# Side-chain swaps in a nanobody against a Shewanella DUF2057 family protein

Target, a DUF2057 family protein from Shewanella: MKAQHIVLYSILLLMASQVQGASLSVGDNLKIESINGQRVNAQEVELKEGIHMVALKFSDFYVINAEDSGWVRSEPLFTRVQIEQGEAVMLQTHPLHSEEEAQEFLEDPVVNLVSNKRADGRQMLMNQSQIVTHLLQGK

Starting nanobody, numbered sequentially rather than by an antibody scheme: QVQLVESGGGLVQVGGSLRLSCVVSGSITSGYIIGWYRQAPGKRREMVADILSRGRKLYAGSVKGRFTISRDNAKKTSYLQMNNVKPEDTGVYYCRLITLGDYWGQGTQVTVSS

Co-folded model of the target and the binder:
């Protein structure tokens, strides 16, 4: 046990010491689907500093009453995240307590941006049609 | 480059009214959220009112029924109409614009006197 534990611990430490940059994570009702067009499907990713186009998916389960319940899921929702070196950023929804609140959230989704290096902010999430229109109008 | 400039702050008596304006300049795309936040002395900045990208308006419970947010898209201006003001409404009021970016104005002071 000691020898195997020490070697595994040393390997993990070496791998951790080689990892640099920032991180992006999301709350439990979100998943990071892609970063800059590359599929990742994760709750947390390490990223280099800079601007990243992030696609998220919302998925949560709501109990309506004793006999009714259901999933609320979104299409991919896009946003742009600027990350500083060494920054940990988390994107999360405000508390959503019912299917109705989740559906209202999805009609005009905005998430909170929480950071260890800068003041908390908010990020608008855009569906594919909106993000394409936004990019074409912004060049 | 997006810039936000607030105006209309000042001294107002309890129960009075005041109208704040926020002019947005620079290149902005369609589909943005614009709103008002405030910071009282010794407190954290809090949301007062938002207009979401599709036009839905949200208000903090403490101002609902007293404040009205609006915007004039042609003038790129948002307004916060403050009616029946109370001492707890005193603070610096900030305009905020949310797109894929997050922008703040410099703030305008509102002081409610008895």
């Amino acid at each position: 046990m000691k020898a195997q534990h020490i070697v595994l611990y040393s390997i993990l430490l070496l791998m951790a010491s080689q990892v640099q940059g920032a991180s992006l994570s999301v709350g439990d009702n979100l998943k990071i689907e892609s970063i800059n067009g590359q599929r990742v499907n994760a709750q947390e990713v390490e990223l280099k500093e800079g601007i990243h186009m992030v696609a998220l998916k919302f998925s949560d389960f709501y109990v309506i009453n004793a006999e009714d319940s259901g999933w609320v899921r979104s299409e991919p929702l896009f946003t742009r995240v600027q990350i500083e070196q060494g920054e940990a950023v988390m994107l999360q929804t405000h508390p959503l307590h019912s299917e109705e609140e989740a559906q209202e959230f999805l009609e005009d989704p905005v998430v909170n941006l929480v950071s260890n290096k800068r003041a908390d902010g908010r990020q608008m999430l855009m569906n594919q049609s909106q993000i394409v229109t936004h990019l074409l109008q912004g060049k | 480059q997006v810039q936000l400039v607030e105006s209309g702050g000042g001294l107002v008596q309890v129960g009075g009214s005041l109208r704040l304006s926020c002019v947005v300049s620079g290149s902005i795309t369609s589909g943005y959220i614009i709103g008002w936040y405030r910071q009282a002395p010794g407190k954290r900045r809090e949301m007062v009112a938002d207009i979401l990208s599709r036009g839905r308006k949200l208000y903090a419970g403490s101002v609902k029924g007293r404040f009205t947010i609006s915007r004039d898209n042609a003038k790129k201006t948002s307004y916060l109409q403050m009616n029946n003001v109370k001492p707890e409404d005193t603070g610096v009021y900030y305009c905020r614009l949310i797109t894929l970016g997050d922008y703040w104005g410099q703030g305008t002071q509102v002081t409610v006197s008895s």

All structures and binding effects described here come from computation, not measurement.

## I98H

Binder Ile98, in CDR3, rests against target Arg122, Gln123 and Met124. With I98H, predictions suggest the binder may well bind more avidly, and this mutant becomes the template, the design on which further swaps are made.

His98 leaves Arg122, keeps the other contacts and hydrogen-bonds to the Met124 backbone. That polar link may explain the gain, although the whole pose also shifts.

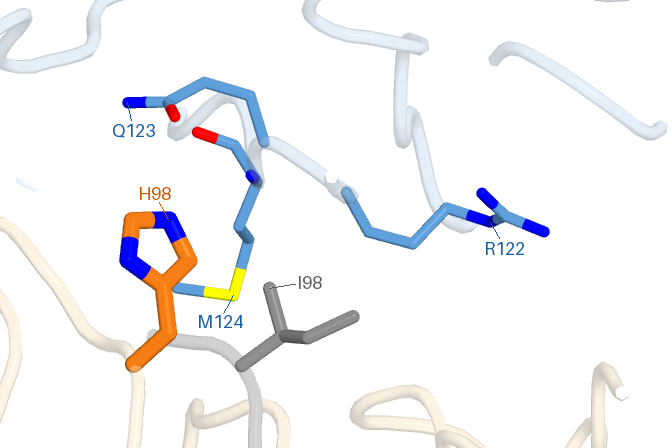
I98H beside target Arg122, Gln123 and Met124, with the old side chain gray, the new one orange and target residues blue. In every panel, a dashed line is a polar contact in that particular model; the text goes by what most predictions agree on, which may be fewer bonds.

## D50E

In the template, CDR2 residue Asp50 lies against target Arg122. With D50E, the binder is expected to bind less tightly, so Asp50 stays.

Glu50 keeps the contact and forms a salt bridge to Arg122, so the contacts do not explain the loss. The longer side chain may fit less comfortably.

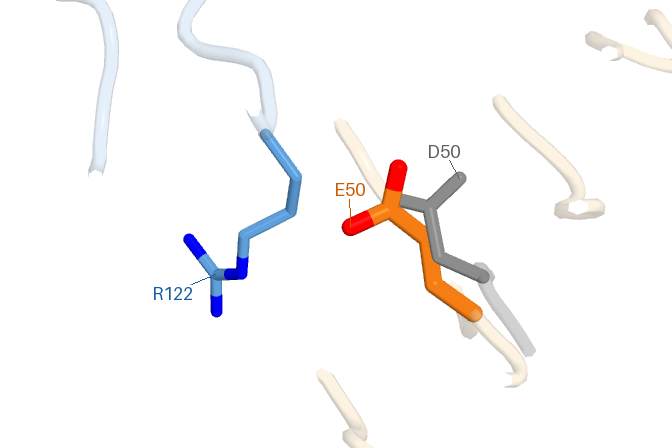
D50E beside target Arg122.

## G101F

Binder Gly101, in CDR3, only grazes target Arg80. The G101F variant is predicted to bind better and becomes the template.

Phe101 settles against target Arg80 and Gly138. The ring probably covers surface that glycine, lacking a side chain, leaves exposed.

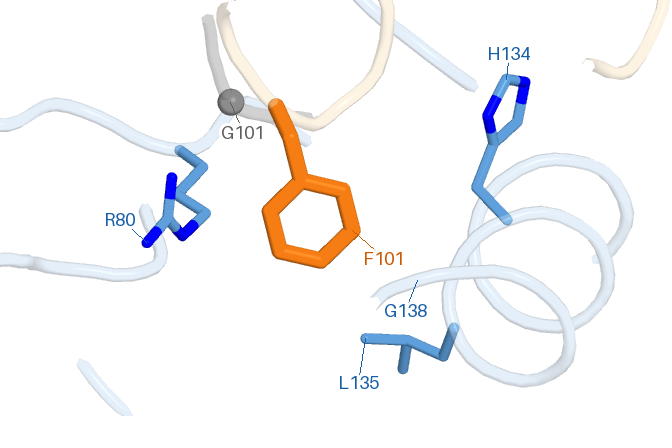
G101F among target Arg80, His134, Leu135 and Gly138.

## R54K

Binder Arg54, in CDR2, forms a salt bridge with target Glu107 and touches Asp108. Following R54K, the modelled binder holds the target about as strongly as before, and the template keeps Arg54.

Lys54 hydrogen-bonds to the Glu107 backbone and, through its own backbone, to Asp108. Either long, positive side chain seems to suit this acidic patch.

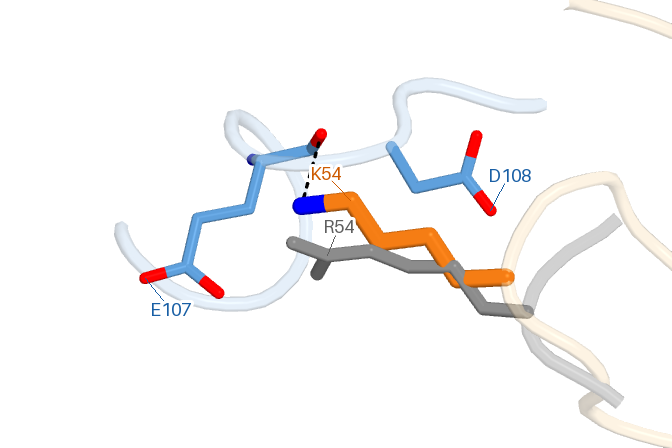
R54K beside target Glu107 and Asp108.

## R54F

This mutant places a ring where binder Arg54 meets target Glu107 and Asp108. In the computational screen, R54F is predicted to weaken binding and is dropped.

Phe54 touches Asp108 and bonds to it through the binder backbone, but loses Glu107. Since lysine is tolerated, the likely cost is removing positive charge beside the target's acids.

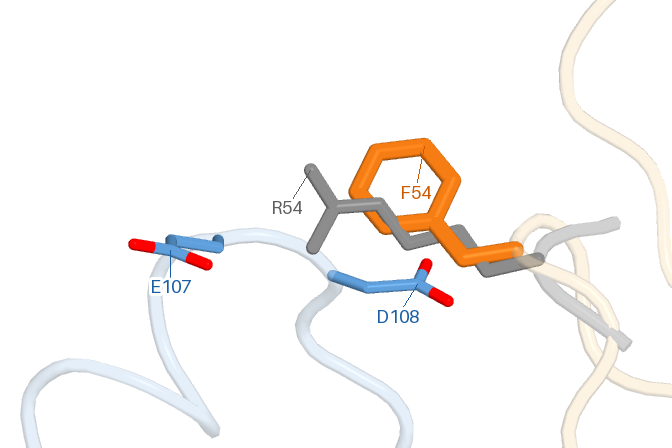
R54F beside target Glu107 and Asp108.

## H98Y

Binder His98 contacts target Gln123 and Met124 and hydrogen-bonds to the latter's backbone. With H98Y, the modelled binder may well bind less avidly, so His98 remains.

Tyr98 leans on target Arg122 instead, and binder Asp50 gains a salt bridge to that residue. Tyrosine probably carries its polar group too far out to reproduce histidine's bond to the backbone.

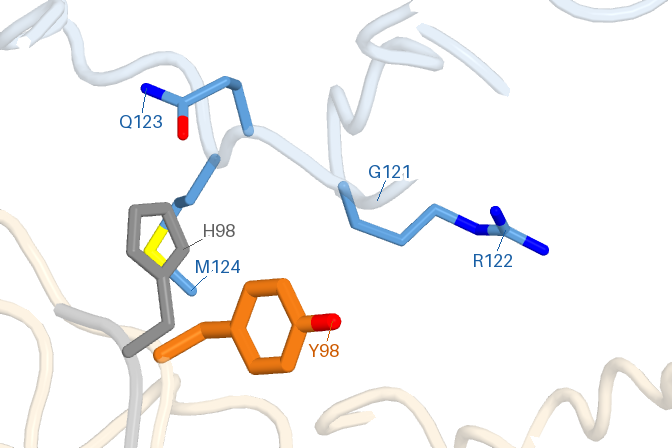
H98Y alongside target Gly121, Arg122, Gln123 and Met124.

## L100N

Binder Leu100, in CDR3, nestles among target Met53, Arg80, Met126, Ile131, His134 and Leu135. With L100N, the binder is expected to bind far less tightly, and the template is unchanged.

The mutant cannot be placed reliably on the target, so its contacts are unknown. The pocket is largely hydrophobic, and an amide would probably give up its water there with little in return.

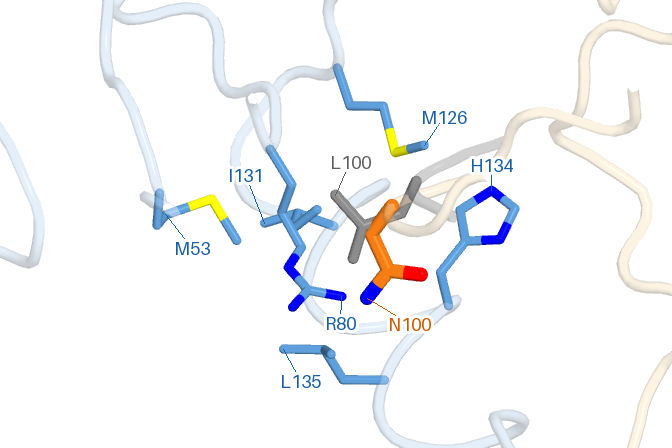
L100N with target Met53, Arg80, Met126, Ile131, His134 and Leu135.

## T29W

Binder Thr29, in CDR1, lies along target Thr133, His134 and Gln137, hydrogen-bonding to His134. The T29W variant is computed to bind worse and is set aside.

Trp29 finds no consistent contact with the target. A small hydroxyl-bearing residue appears to fit against this helix where a bulky indole does not.

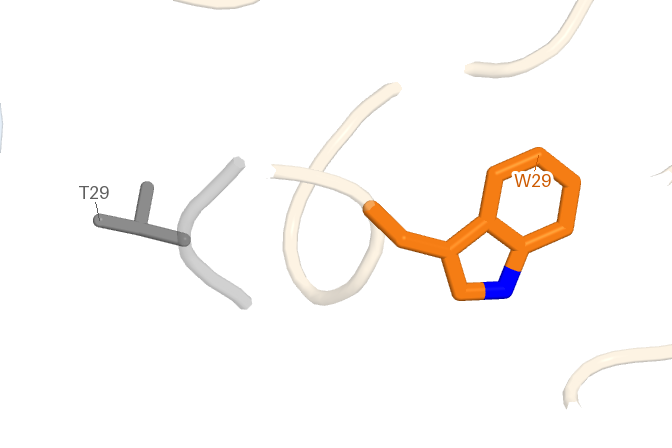
T29W with the old binder laid onto the new pose and no target residue near enough to draw.

## S30R

Binder Ser30, also in CDR1, just brushes target His134. Following S30R, predicted binding is about as strong as before, and Ser30 is retained.

Arg30 likewise hardly reaches His134, while binder Thr29 and Arg44 lose hydrogen bonds to the target. The new charge apparently has no partner within reach.

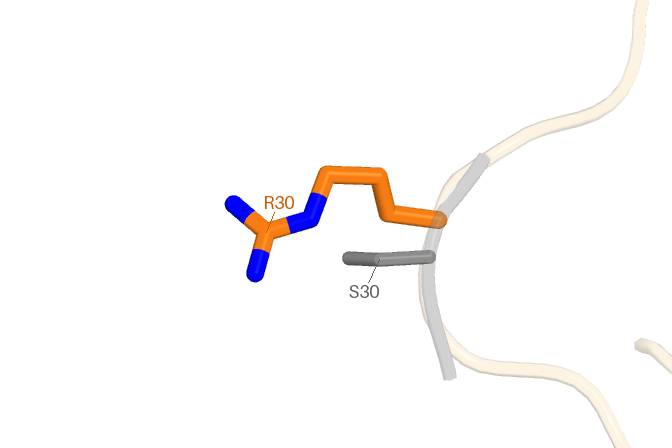
S30R, with no target residue close enough to show.

## F101Y

Binder Phe101 sits against target Arg80 and Gly138. In the screen, F101Y is predicted to leave binding essentially unchanged, so the template keeps Phe101.

Tyr101 holds on to Arg80 and trades Gly138 for target Lys139. The shared ring probably does the work, with little help from the hydroxyl.

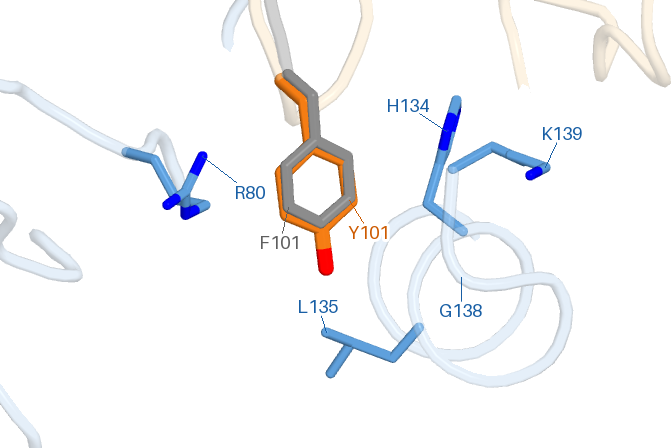
F101Y among target Arg80, His134, Leu135, Gly138 and Lys139.

## F101W

This swap enlarges the binder ring that touches target Arg80 and Gly138. With F101W, the binder may well bind much as before, according to the prediction, and Phe101 again stays.

Trp101 additionally reaches target His134, Leu135 and Lys139. Wider contact brings no clear benefit, suggesting that phenylalanine already supplies most of what an aromatic residue can offer here.

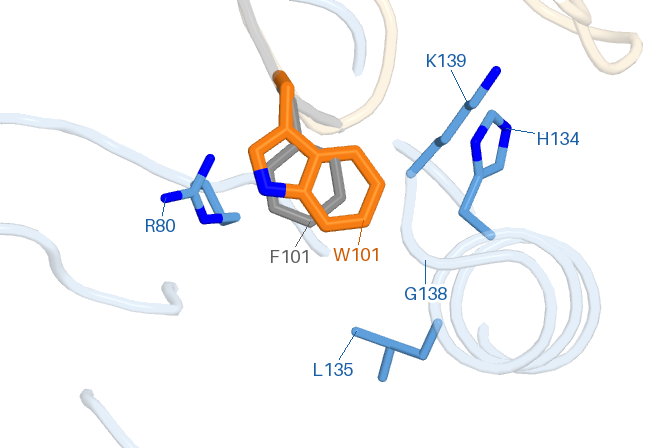
F101W among target Arg80, His134, Leu135, Gly138 and Lys139.

## D50N

In the current template, binder Asp50 makes only marginal contact with target Arg122. With D50N, the binder is expected to bind much less tightly, and the swap is discarded.

No trustworthy pose emerges, and the faint original contact does not explain so large a loss. Asparagine keeps the size but removes the charge, so attraction to Arg122 may matter more than it appears. Together with D50E, this suggests a need for both negative charge and a short side chain.

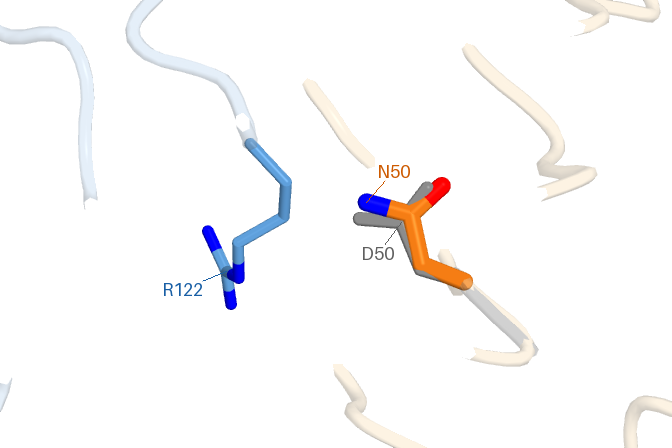
D50N near target Arg122, with the mutant laid onto the earlier design's pose.

## T99N

Binder Thr99, in CDR3, touches target His134. The T99N variant is predicted to bind better and becomes the template.

Asn99 touches the same residue, so local contacts do not explain the gain. Elsewhere, binder framework residues Tyr37 and Met47 reach target Gly121, and Tyr37 hydrogen-bonds to the target Arg122 backbone, while binder Arg54 loses its salt bridge. A subtle reseating of the binder may be responsible.

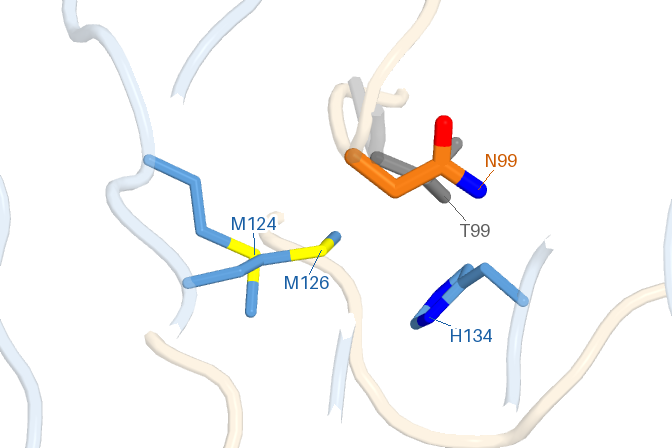
T99N near target Met124, Met126 and His134.

## H98V

Binder His98 now lies against target Gln123 and Met124, hydrogen-bonding to Gln123 and the Met124 backbone. Following H98V, the binder is computed to bind more weakly, so His98 is kept.

Val98 merely skims target Arg122 and Met124. Isoleucine, tyrosine and valine all lack the bond to the Met124 backbone, supporting the inference that histidine's reach and polarity matter together.

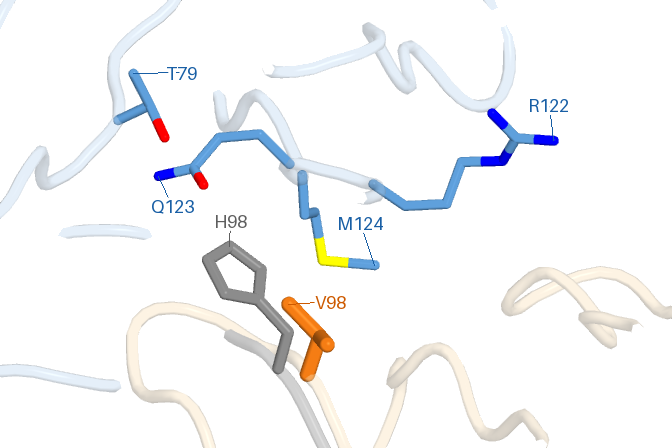
H98V near target Thr79, Arg122, Gln123 and Met124.

## G31R

Binder Gly31, in CDR1, hydrogen-bonds through its backbone to target His134. In the screen, G31R is predicted to strengthen binding and joins the template.

Arg31 forms a salt bridge with target Asp108, hydrogen-bonds to the backbones of Pro109 and Leu125, and lies against Met124. Its long, positive side chain probably spans a gap to reach both the acid and the backbone carbonyls. Framework contacts also rearrange, and binder Asn99 gains a hydrogen bond to target His134.

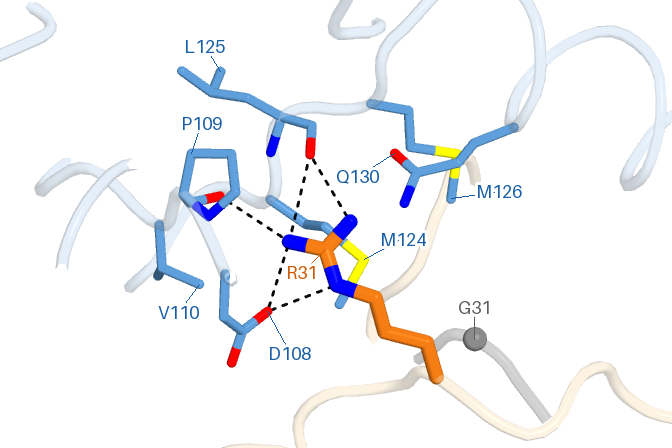
G31R among target Asp108, Pro109, Val110, Met124, Leu125, Met126 and Gln130.

## The resulting design

The best design overall carries G31R+I98H+T99N+G101F. It is predicted to bind far better than the starting nanobody, and its interface is modelled with confidence.

Final sequence: QVQLVESGGGLVQVGGSLRLSCVVSGSITSRYIIGWYRQAPGKRREMVADILSRGRKLYAGSVKGRFTISRDNAKKTSYLQMNNVKPEDTGVYYCRLHNLFDYWGQGTQVTVSS

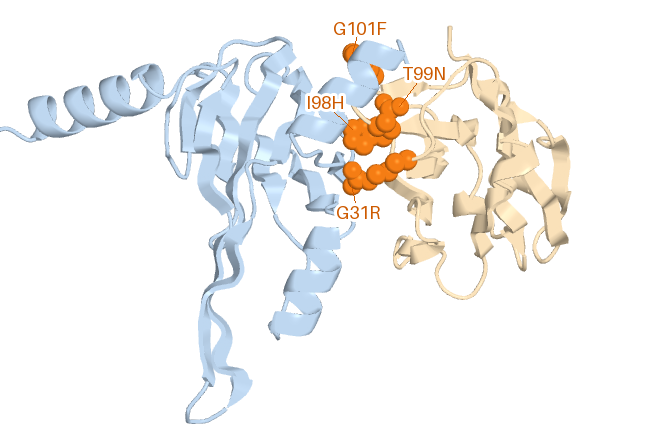
The whole final complex, with the target pale blue, the binder pale orange and side chains that differ from the start as orange spheres.

## What this target wants

The predictions favor a binder whose CDR3 places leucine at 100 in the hydrophobic pocket around target Met53, Met126 and Ile131. Beside it, they favor histidine at 98 to bond with the target Met124 backbone, and an aromatic residue at 101 against target Arg80, where phenylalanine, tyrosine and tryptophan serve about equally. Asparagine is preferred to threonine at 99, for unclear reasons.

Around this core, they favor complementary charges: binder Arg31 toward target Asp108, arginine or lysine at binder position 54 near target Glu107, and binder Asp50 facing target Arg122. Small, polar Thr29 suits the helix bearing target His134, while binder position 30 accepts serine or arginine.

The binder swaps to avoid are, above all, asparagine at 100 or 50. The predictions also disfavor glutamate at 50, phenylalanine at 54, tryptophan at 29, and isoleucine, valine or tyrosine in place of His98.